# Fitting a nanobody to a fungal Sen15 protein

A helix-borne phenylalanine offered its ring at the heart of this binding site, with small and polar residues close by. The target was a tRNA-splicing endonuclease subunit Sen15 domain-containing protein from Agaricomycetes, and the binder was a 117-residue nanobody.

Target sequence: MFTPATHPSAEILAPLLSKYPATSSSLFQVYNDVRYAQSWTDVQVVDLGERGAVKGKRSDTDEDEPETSYVVPCRISETISFSWIQEAFSALDGPEAVYLGITADDSSVVYYKLSKGIVKPPL

Starting nanobody: QLQLVESGGGLVQAGGSLRLSCTASGSTYIMGWFRQGPGKEREFVAYIIVSDGETYYADSVKGRFTISRDNAKNTLYLQMNSLKSEDTAVYYCAAYARVGGRYRVVWGKGTRVTVSS

Co-folded model of the target and the binder:
């Protein structure tokens, strides 16, 4: 009756696309890029309360059980604040780093790594 | 290069129906529809997994819209019934495909749907 291989990731993505319409195009692009182009394993979506995000295990490590990585999708035209970044870290499981998946009109996705403890530059 | 060409947009009365089409010039893995209303961001409507035909919908369109695909014509459809003024938008075809050795989402140029009350 139920086949896990045909259900989990596709069914999980659609509800978050529907819940957060304004960021749904960037979430759709990032999810598919992470899942299929980057070939991460254990790919899931996460509800951050104002948008969806993607988590998974990177396939390019030597470790048998790589750490979970997180990608927060955003459009290149969005304004991103340090408080917004801090809220994203807080809403996730306290990772050492988070990726921003920046999407552009030309269908590209660029990833920018943010490390735990980022502080405002002096002046 | 993958090209997506939408058609079927137009002016329609509330409660009416339209059928949108999108023809892809190459192979795709996932196809879907997004829409952008005035002053809004592009938002999810529906998508279909090409390999098995499974379909997914935004809650706002469930029961009113039906996504489908003709594999022989490489054409995606969106049947829109019981249209409401809030459905007014430019509708974009989207496809996930391998283009130039890279996987990415490709967007069409859009077709306008206007629902008058």
């Amino acid at each position: 009756m139920f086949t896990p291989a045909t259900h989990p990731s596709a069914e999980i993505l659609a509800p978050l696309l529907s819940k957060y319409p304004a960021t749904s195009s960037s979430l759709f692009q990032v999810y598919n890029d992470v899942r299929y182009a980057q070939s991460w394993t254990d790919v899931q979506v996460v509800d951050l309360g104002e948008r969806g995000a993607v988590k998974g295990k990177r396939s390019d490590t030597d470790e048998d059980e790589p750490e979970t990585s997180y990608v927060v999708p955003c459009r290149i035209s969005e304004t991103i604040s340090f408080s917004w970044i801090q809220e994203a870290f807080s809403a996730l499981d306290g990772p050492e780093a988070v990726y921003l998946g920046i999407t552009a009109d030309d269908s590209s996705v660029v990833y920018y790594k943010l490390s735990k403890g980022i502080v405002k530059p002096p002046l | 290069q993958l090209q997506l060409v939408e058609s079927g947009g137009g002016l329609v009365q509330a409660g009416g129906s339209l059928r949108l089409s999108c023809t892809a010039s190459g192979s795709t893995y996932i196809m879907g529809w997004f829409r952008q209303g005035p002053g809004k961001e592009r938002e999810f409507v529906a998508y279909i997994i090409v390999s098995d035909g499974e379909t997914y919908y935004a809650d706002s369109v469930k029961g009113r819209f039906t996504i489908s695909r003709d594999n022989a014509k490489n054409t995606l459809y969106l049947q829109m019934n019981s249209l409401k003024s809030e459905d007014t938008a430019v509708y974009y075809c989207a496809a996930y495909a391998r283009v130039g050795g890279r996987y990415r989402v490709v967007w069409g140029k859009g077709t306008r749907v206007t629902v008058s009350s």

Every structure and outcome here is a computed prediction, untested by experiment. Residues are numbered sequentially along each chain, not by an antibody scheme.

At the outset, binder Ile30, Phe34, Tyr47 and Val105 gathered around that ring, target Phe28. Each mutant carried substitutions in the nanobody and was compared with the running best, initially the starting design.

## 1. p.Tyr96Val + p.Arg104Asn

Once p.Tyr96Val + p.Arg104Asn was introduced, the nanobody became a far weaker predicted binder. In its third binding loop, CDR3, Tyr96 had rested against target Asn32 and Tyr36 and hydrogen-bonded to the backbone of Asn32 and Ala37. Binder Arg104 had only grazed target Asp106 and Ser107. No reliable pose emerged, and neither substitution could be blamed alone.

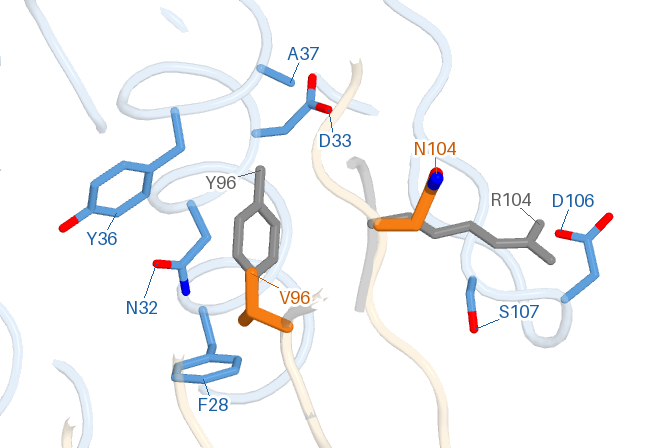
p.Tyr96Val + p.Arg104Asn overlaid on the earlier pose, with old side chains gray, new ones orange and target residues, including Asn32, Tyr36 and Asp106, blue. Dashes in these pictures mark polar contacts in a single prediction; the description keeps to bonds found in a majority of the models.

## 2. p.Tyr96Leu

Against the running best, p.Tyr96Leu lost heavily on predicted affinity. The mutant could not be placed with confidence. Leucine is hydrophobic and has no side-chain hydrogen-bonding group, suggesting that this position needed a polar link to the target.

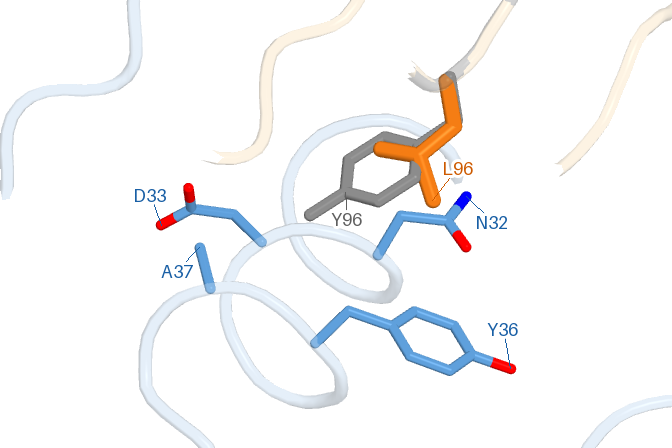
p.Tyr96Leu overlaid on the earlier pose, beside target Asn32, Tyr36 and Ala37.

## 3. p.Tyr103Thr + p.Arg104Thr

Upon p.Tyr103Thr + p.Arg104Thr, the modelled complex formed far less readily. Binder Tyr103 had leaned on target Ala37, and the new pose was uncertain. Two short, branched threonines may have lost reach or reshaped CDR3.

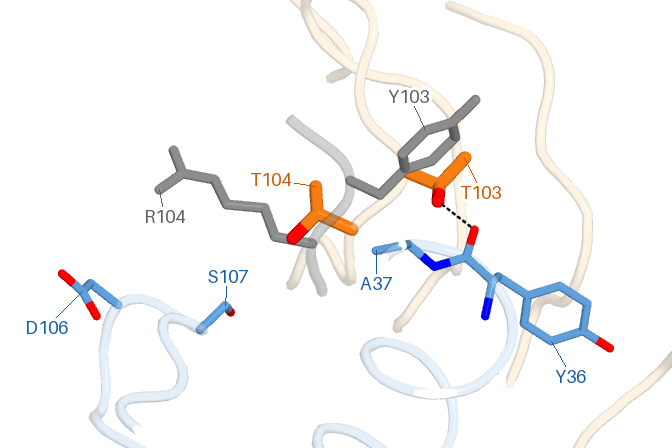
p.Tyr103Thr + p.Arg104Thr near target Tyr36, Ala37, Asp106 and Ser107.

## 4. p.Tyr103Lys + p.Val106Ile

With p.Tyr103Lys + p.Val106Ile in the binder, binding was predicted to improve. Lys103 kept the contact with target Ala37, and Ile106, like the valine, only brushed target Ser107. Elsewhere, binder Phe44 gained packing against target Ala14. These small shifts did not reveal which substitution helped, and both were carried forward in the new running best.

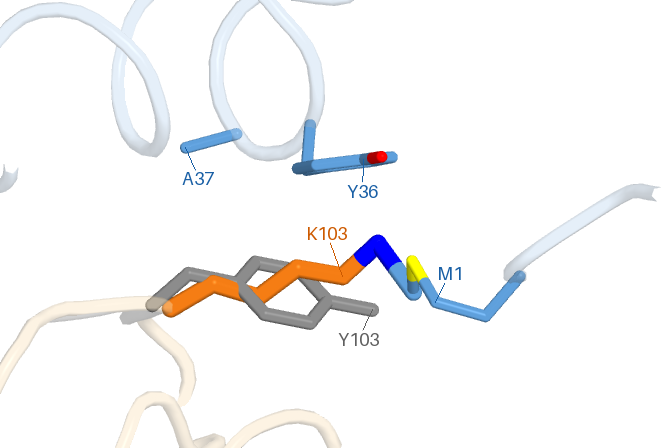
p.Tyr103Lys with target Met1, Tyr36 and Ala37.

## 5. p.Ile106Thr

Once p.Ile106Thr was introduced, predicted binding became neither tighter nor weaker. Threonine still skimmed target Ser107, so polarity seemed to matter little at this end of CDR3. New contacts elsewhere, including binder Ile30 with target Tyr36, brought no clear benefit, and Ile106 stayed.

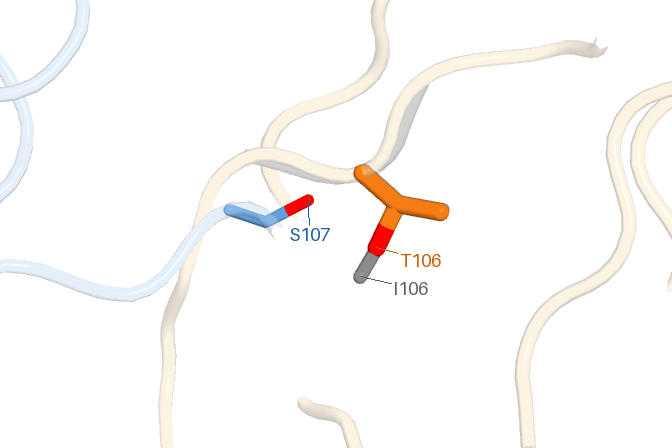
p.Ile106Thr beside target Ser107.

## 6. p.Ile30Gly

Against the running best, p.Ile30Gly lost badly on computed affinity. Ile30, in the binder's CDR1, had only lightly touched target Phe28, Asn32 and Tyr36, yet without it no dependable pose remained. Glycine may have both removed hydrophobic cover and loosened the loop.

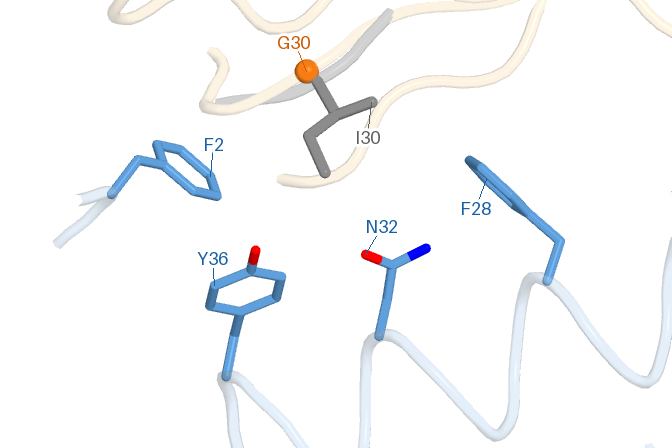
p.Ile30Gly overlaid on the earlier pose, near target Phe28, Asn32 and Tyr36.

## 7. p.Ile30Gly + p.Ser51Arg

Upon p.Ile30Gly + p.Ser51Arg, the complex was predicted to form much less readily. Ser51, in the binder's CDR2, had made no steady target contact, and arginine there did not restore a credible pose. The glycine alone had already been enough for a large loss.

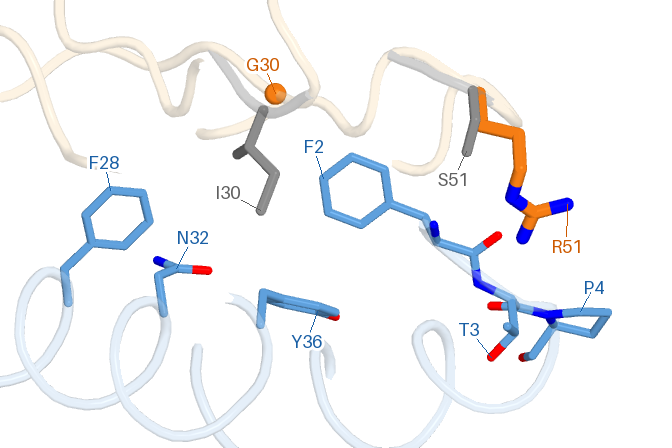
p.Ile30Gly + p.Ser51Arg overlaid on the earlier pose, with target Phe2, Pro4 and Phe28.

## 8. p.Tyr29Gly + p.Tyr96Asp

With p.Tyr29Gly + p.Tyr96Asp, binding was expected to weaken sharply. Glycine removed a CDR1 ring that had rested on target Phe2, while aspartate replaced a hydrogen-bond donor with a negative charge near target Asp33. Either could explain why the mutant found no settled position.

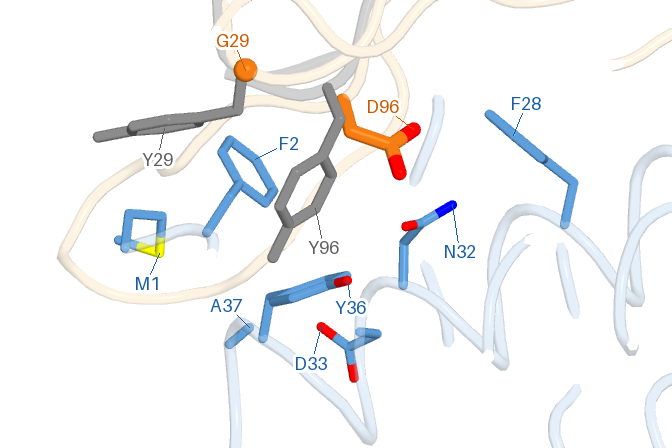
p.Tyr29Gly + p.Tyr96Asp overlaid on the earlier pose, with target Phe2, Asn32 and Asp33.

## 9. p.Tyr29Trp + p.Tyr56Arg

Once p.Tyr29Trp + p.Tyr56Arg was introduced, the nanobody became a much weaker predicted binder. Its Tyr29 had met target Phe2, and its Tyr56, flanking CDR2, had covered target Ala14. Extra bulk or positive charge may have been responsible, but the uncertain pose offered no way to tell.

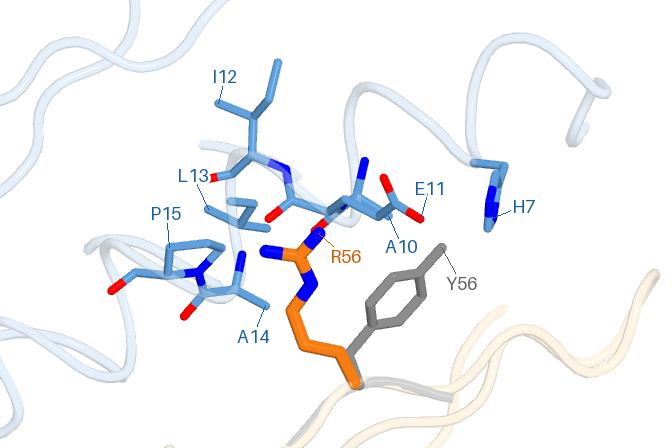
p.Tyr56Arg overlaid on the earlier pose, near target Ala10, Glu11 and Ala14.

## 10. p.Tyr56Ser

Against the running best, p.Tyr56Ser lost on predicted affinity. Tyrosine had packed against target Ala14, whereas serine scarcely reached it. The side chain was probably too short to cover the alanine's methyl group.

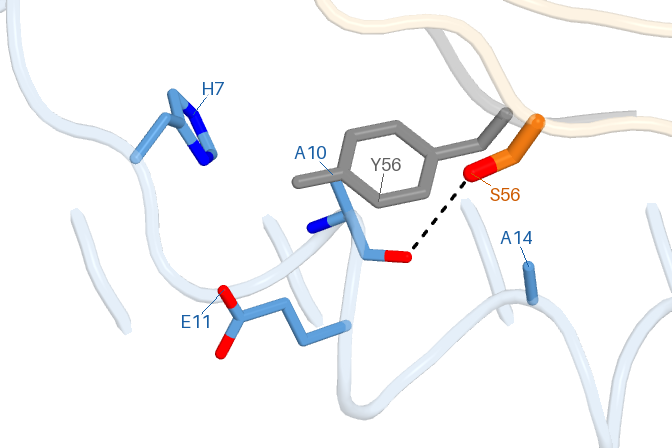
p.Tyr56Ser with target His7, Ala10, Glu11 and Ala14.

## 11. p.Tyr47Arg

Upon p.Tyr47Arg, the modelled complex formed far less readily. Binder Tyr47, on the strand leading into CDR2, had lain against target Leu17 and Phe28. Arginine gave no trustworthy pose, plausibly because burying a charge on this hydrophobic patch was costly.

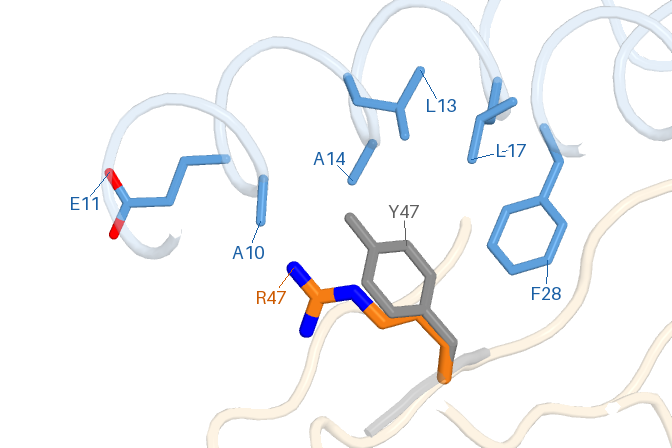
p.Tyr47Arg overlaid on the earlier pose, beside target Leu13, Leu17 and Phe28.

## 12. p.Tyr56Glu

With p.Tyr56Glu, binding was predicted to stay about the same. Glutamate still packed against target Ala14, perhaps through its methylene groups, although binder Phe34 and Phe44 lost contact with target Ser24 and Ala14, respectively. A ring appeared optional here, but the running best kept Tyr56.

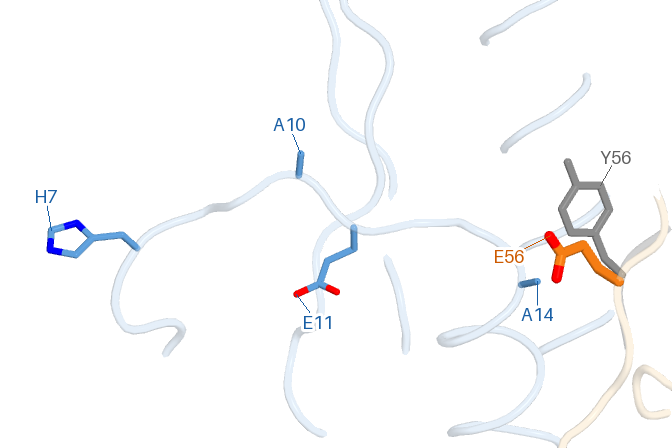
p.Tyr56Glu near target His7, Ala10, Glu11 and Ala14.

## 13. p.Tyr96Asn

Once p.Tyr96Asn was introduced, the nanobody became a far tighter predicted binder. Asparagine gave up tyrosine's bonds to the target backbone and its contact with target Tyr36, but nestled against target Asn32 and hydrogen-bonded to it. Meanwhile, binder Ile30 gained packing on target Tyr36, and binder Val105 on target Asn32.

A compact, neutral amide may have let these neighbours close in while supplying a hydrogen-bond donor that valine, leucine and aspartate lacked. This mutant became the running best.

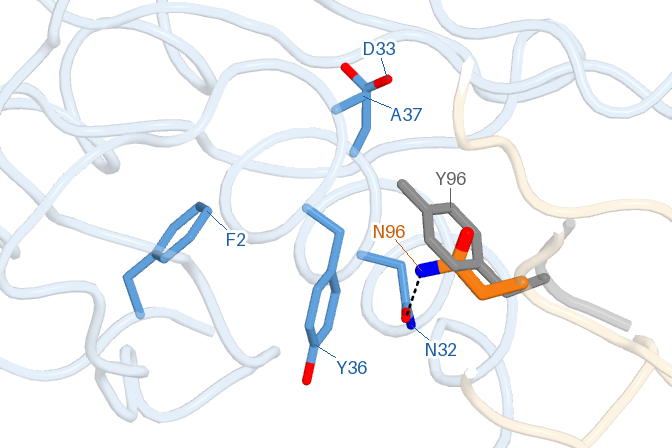
p.Tyr96Asn with target Asn32, Asp33, Tyr36 and Ala37.

## 14. p.Tyr47Ala + p.Arg104Phe

Against the running best, p.Tyr47Ala + p.Arg104Phe lost heavily on computed affinity. Binder Tyr47 by now spanned target Leu13, Ala14, Leu17 and Phe28, a patch alanine could hardly cover. That may explain the lack of a reliable pose, though the change at the binder's peripheral Arg104 could have contributed.

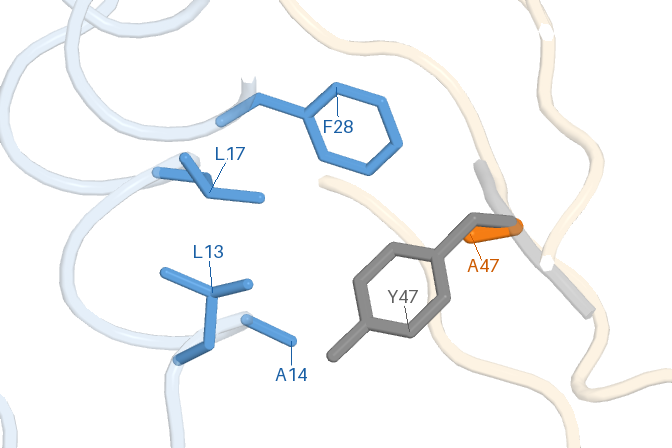
p.Tyr47Ala overlaid on the earlier pose, with target Leu13, Ala14, Leu17 and Phe28.

## 15. p.Ile30Gly

Upon p.Ile30Gly, now alongside Asn96, the predicted complex formed far less readily. Binder Ile30 had been packing against target Phe28 and Tyr36, and removing it again left the pose unresolved. The gain at position 96 apparently could not replace this hydrophobic support.

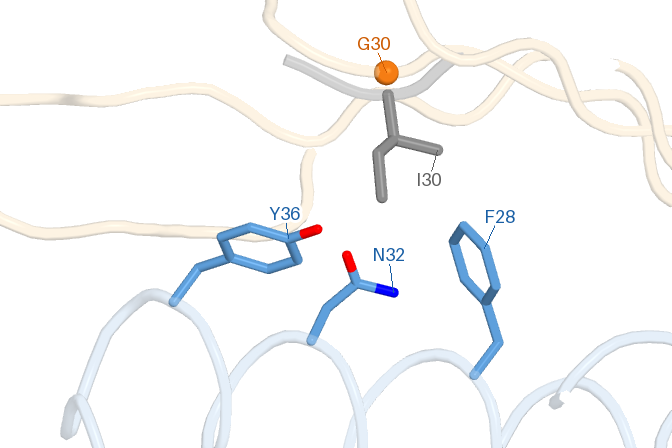
p.Ile30Gly overlaid on the earlier pose, beside target Phe28, Asn32 and Tyr36.

## 16. p.Tyr47Ile

With p.Tyr47Ile, binding was predicted to weaken. Isoleucine only grazed target Leu17 and Phe28. Binder Phe44 traded target Ala14 for Ser18, and binder Arg42 picked up target Asp105. Hydrophobicity alone seemed insufficient without tyrosine's reach and flat face.

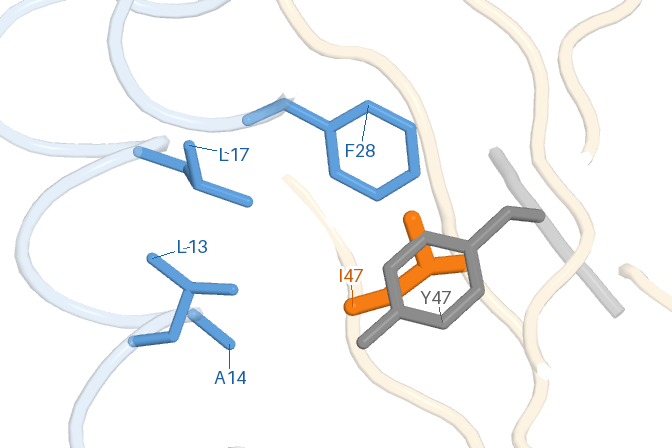
p.Tyr47Ile near target Leu13, Ala14, Leu17 and Phe28.

## 17. p.Tyr47Trp

Once p.Tyr47Trp was introduced, the nanobody became a far weaker predicted binder. It had no convincing pose. Tryptophan's double ring was perhaps too large for the space tyrosine had filled beside target Leu17 and Phe28.

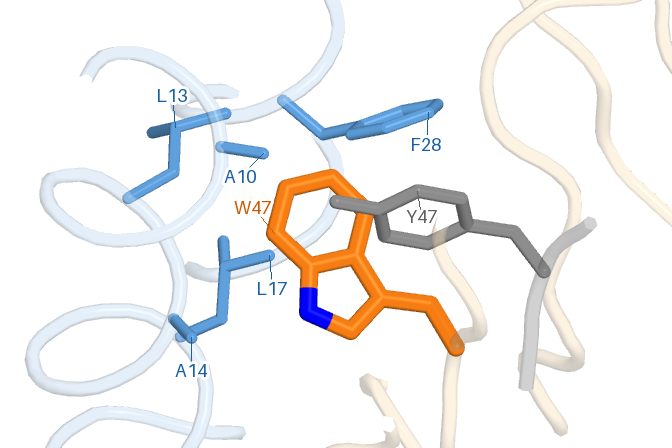
p.Tyr47Trp with target Leu13, Ala14, Leu17 and Phe28.

## 18. p.Tyr56Phe

Against the running best, p.Tyr56Phe roughly tied on predicted affinity. Phenylalanine preserved the packing against target Ala14, suggesting that the hydroxyl added little. The substitution was not carried forward.

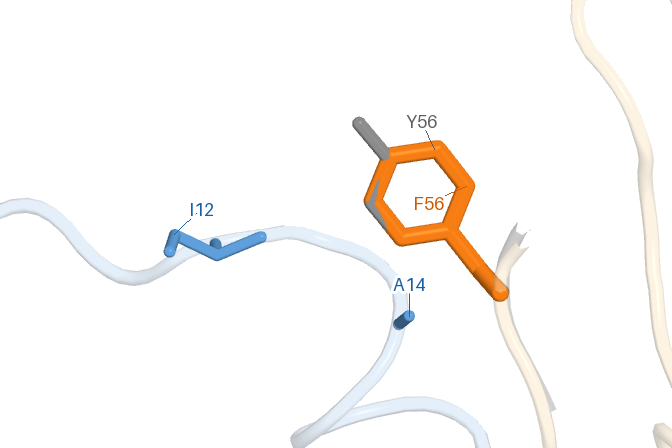
p.Tyr56Phe beside target Ile12 and Ala14.

## What this target wants from a binder

The overall best was mutant 13, carrying p.Tyr96Asn + p.Tyr103Lys + p.Val106Ile, with far better predicted binding than the start.

Final nanobody: QLQLVESGGGLVQAGGSLRLSCTASGSTYIMGWFRQGPGKEREFVAYIIVSDGETYYADSVKGRFTISRDNAKNTLYLQMNSLKSEDTAVYYCAANARVGGRKRVIWGKGTRVTVSS

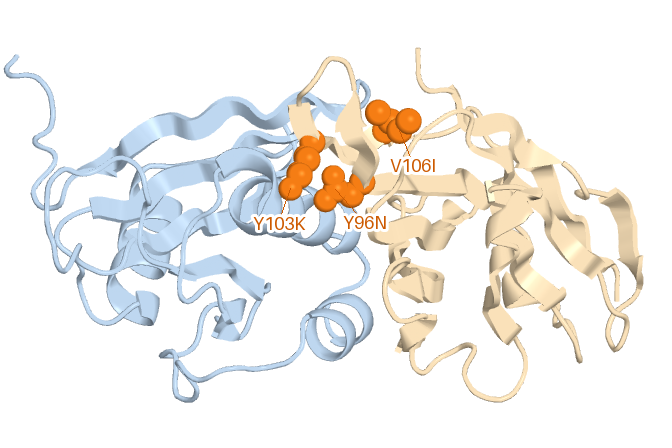
The whole final complex, with the target pale blue, the binder pale orange and side chains that differ from the start as orange spheres.

The predictions favored well-fitted hydrophobic cover around target Phe28, supplied by isoleucine at binder position 30 and tyrosine at 47. At binder position 96 they favored a small, neutral hydrogen-bonding partner for target Asn32. Binder position 56 seemed to need enough length to reach target Ala14, which tyrosine, phenylalanine and glutamate all had. Lys103 and Ile106 helped as a pair, and position 106 also accepted threonine.

Other binder contacts were never varied, so their importance remained untested. Phe34, Phe44, Val105 and Trp107 lined the target's helices, Trp107 hydrogen-bonded to target Gln29, and Glu41 formed a salt bridge with target Arg75.

In the binder, the predictions argued against glycine at 30, leucine at 96, serine at 56, and arginine, isoleucine or tryptophan at 47. Every mutant that changed Tyr29 or Arg104 also fared badly, but each carried a second substitution, so the case for keeping those two was less certain.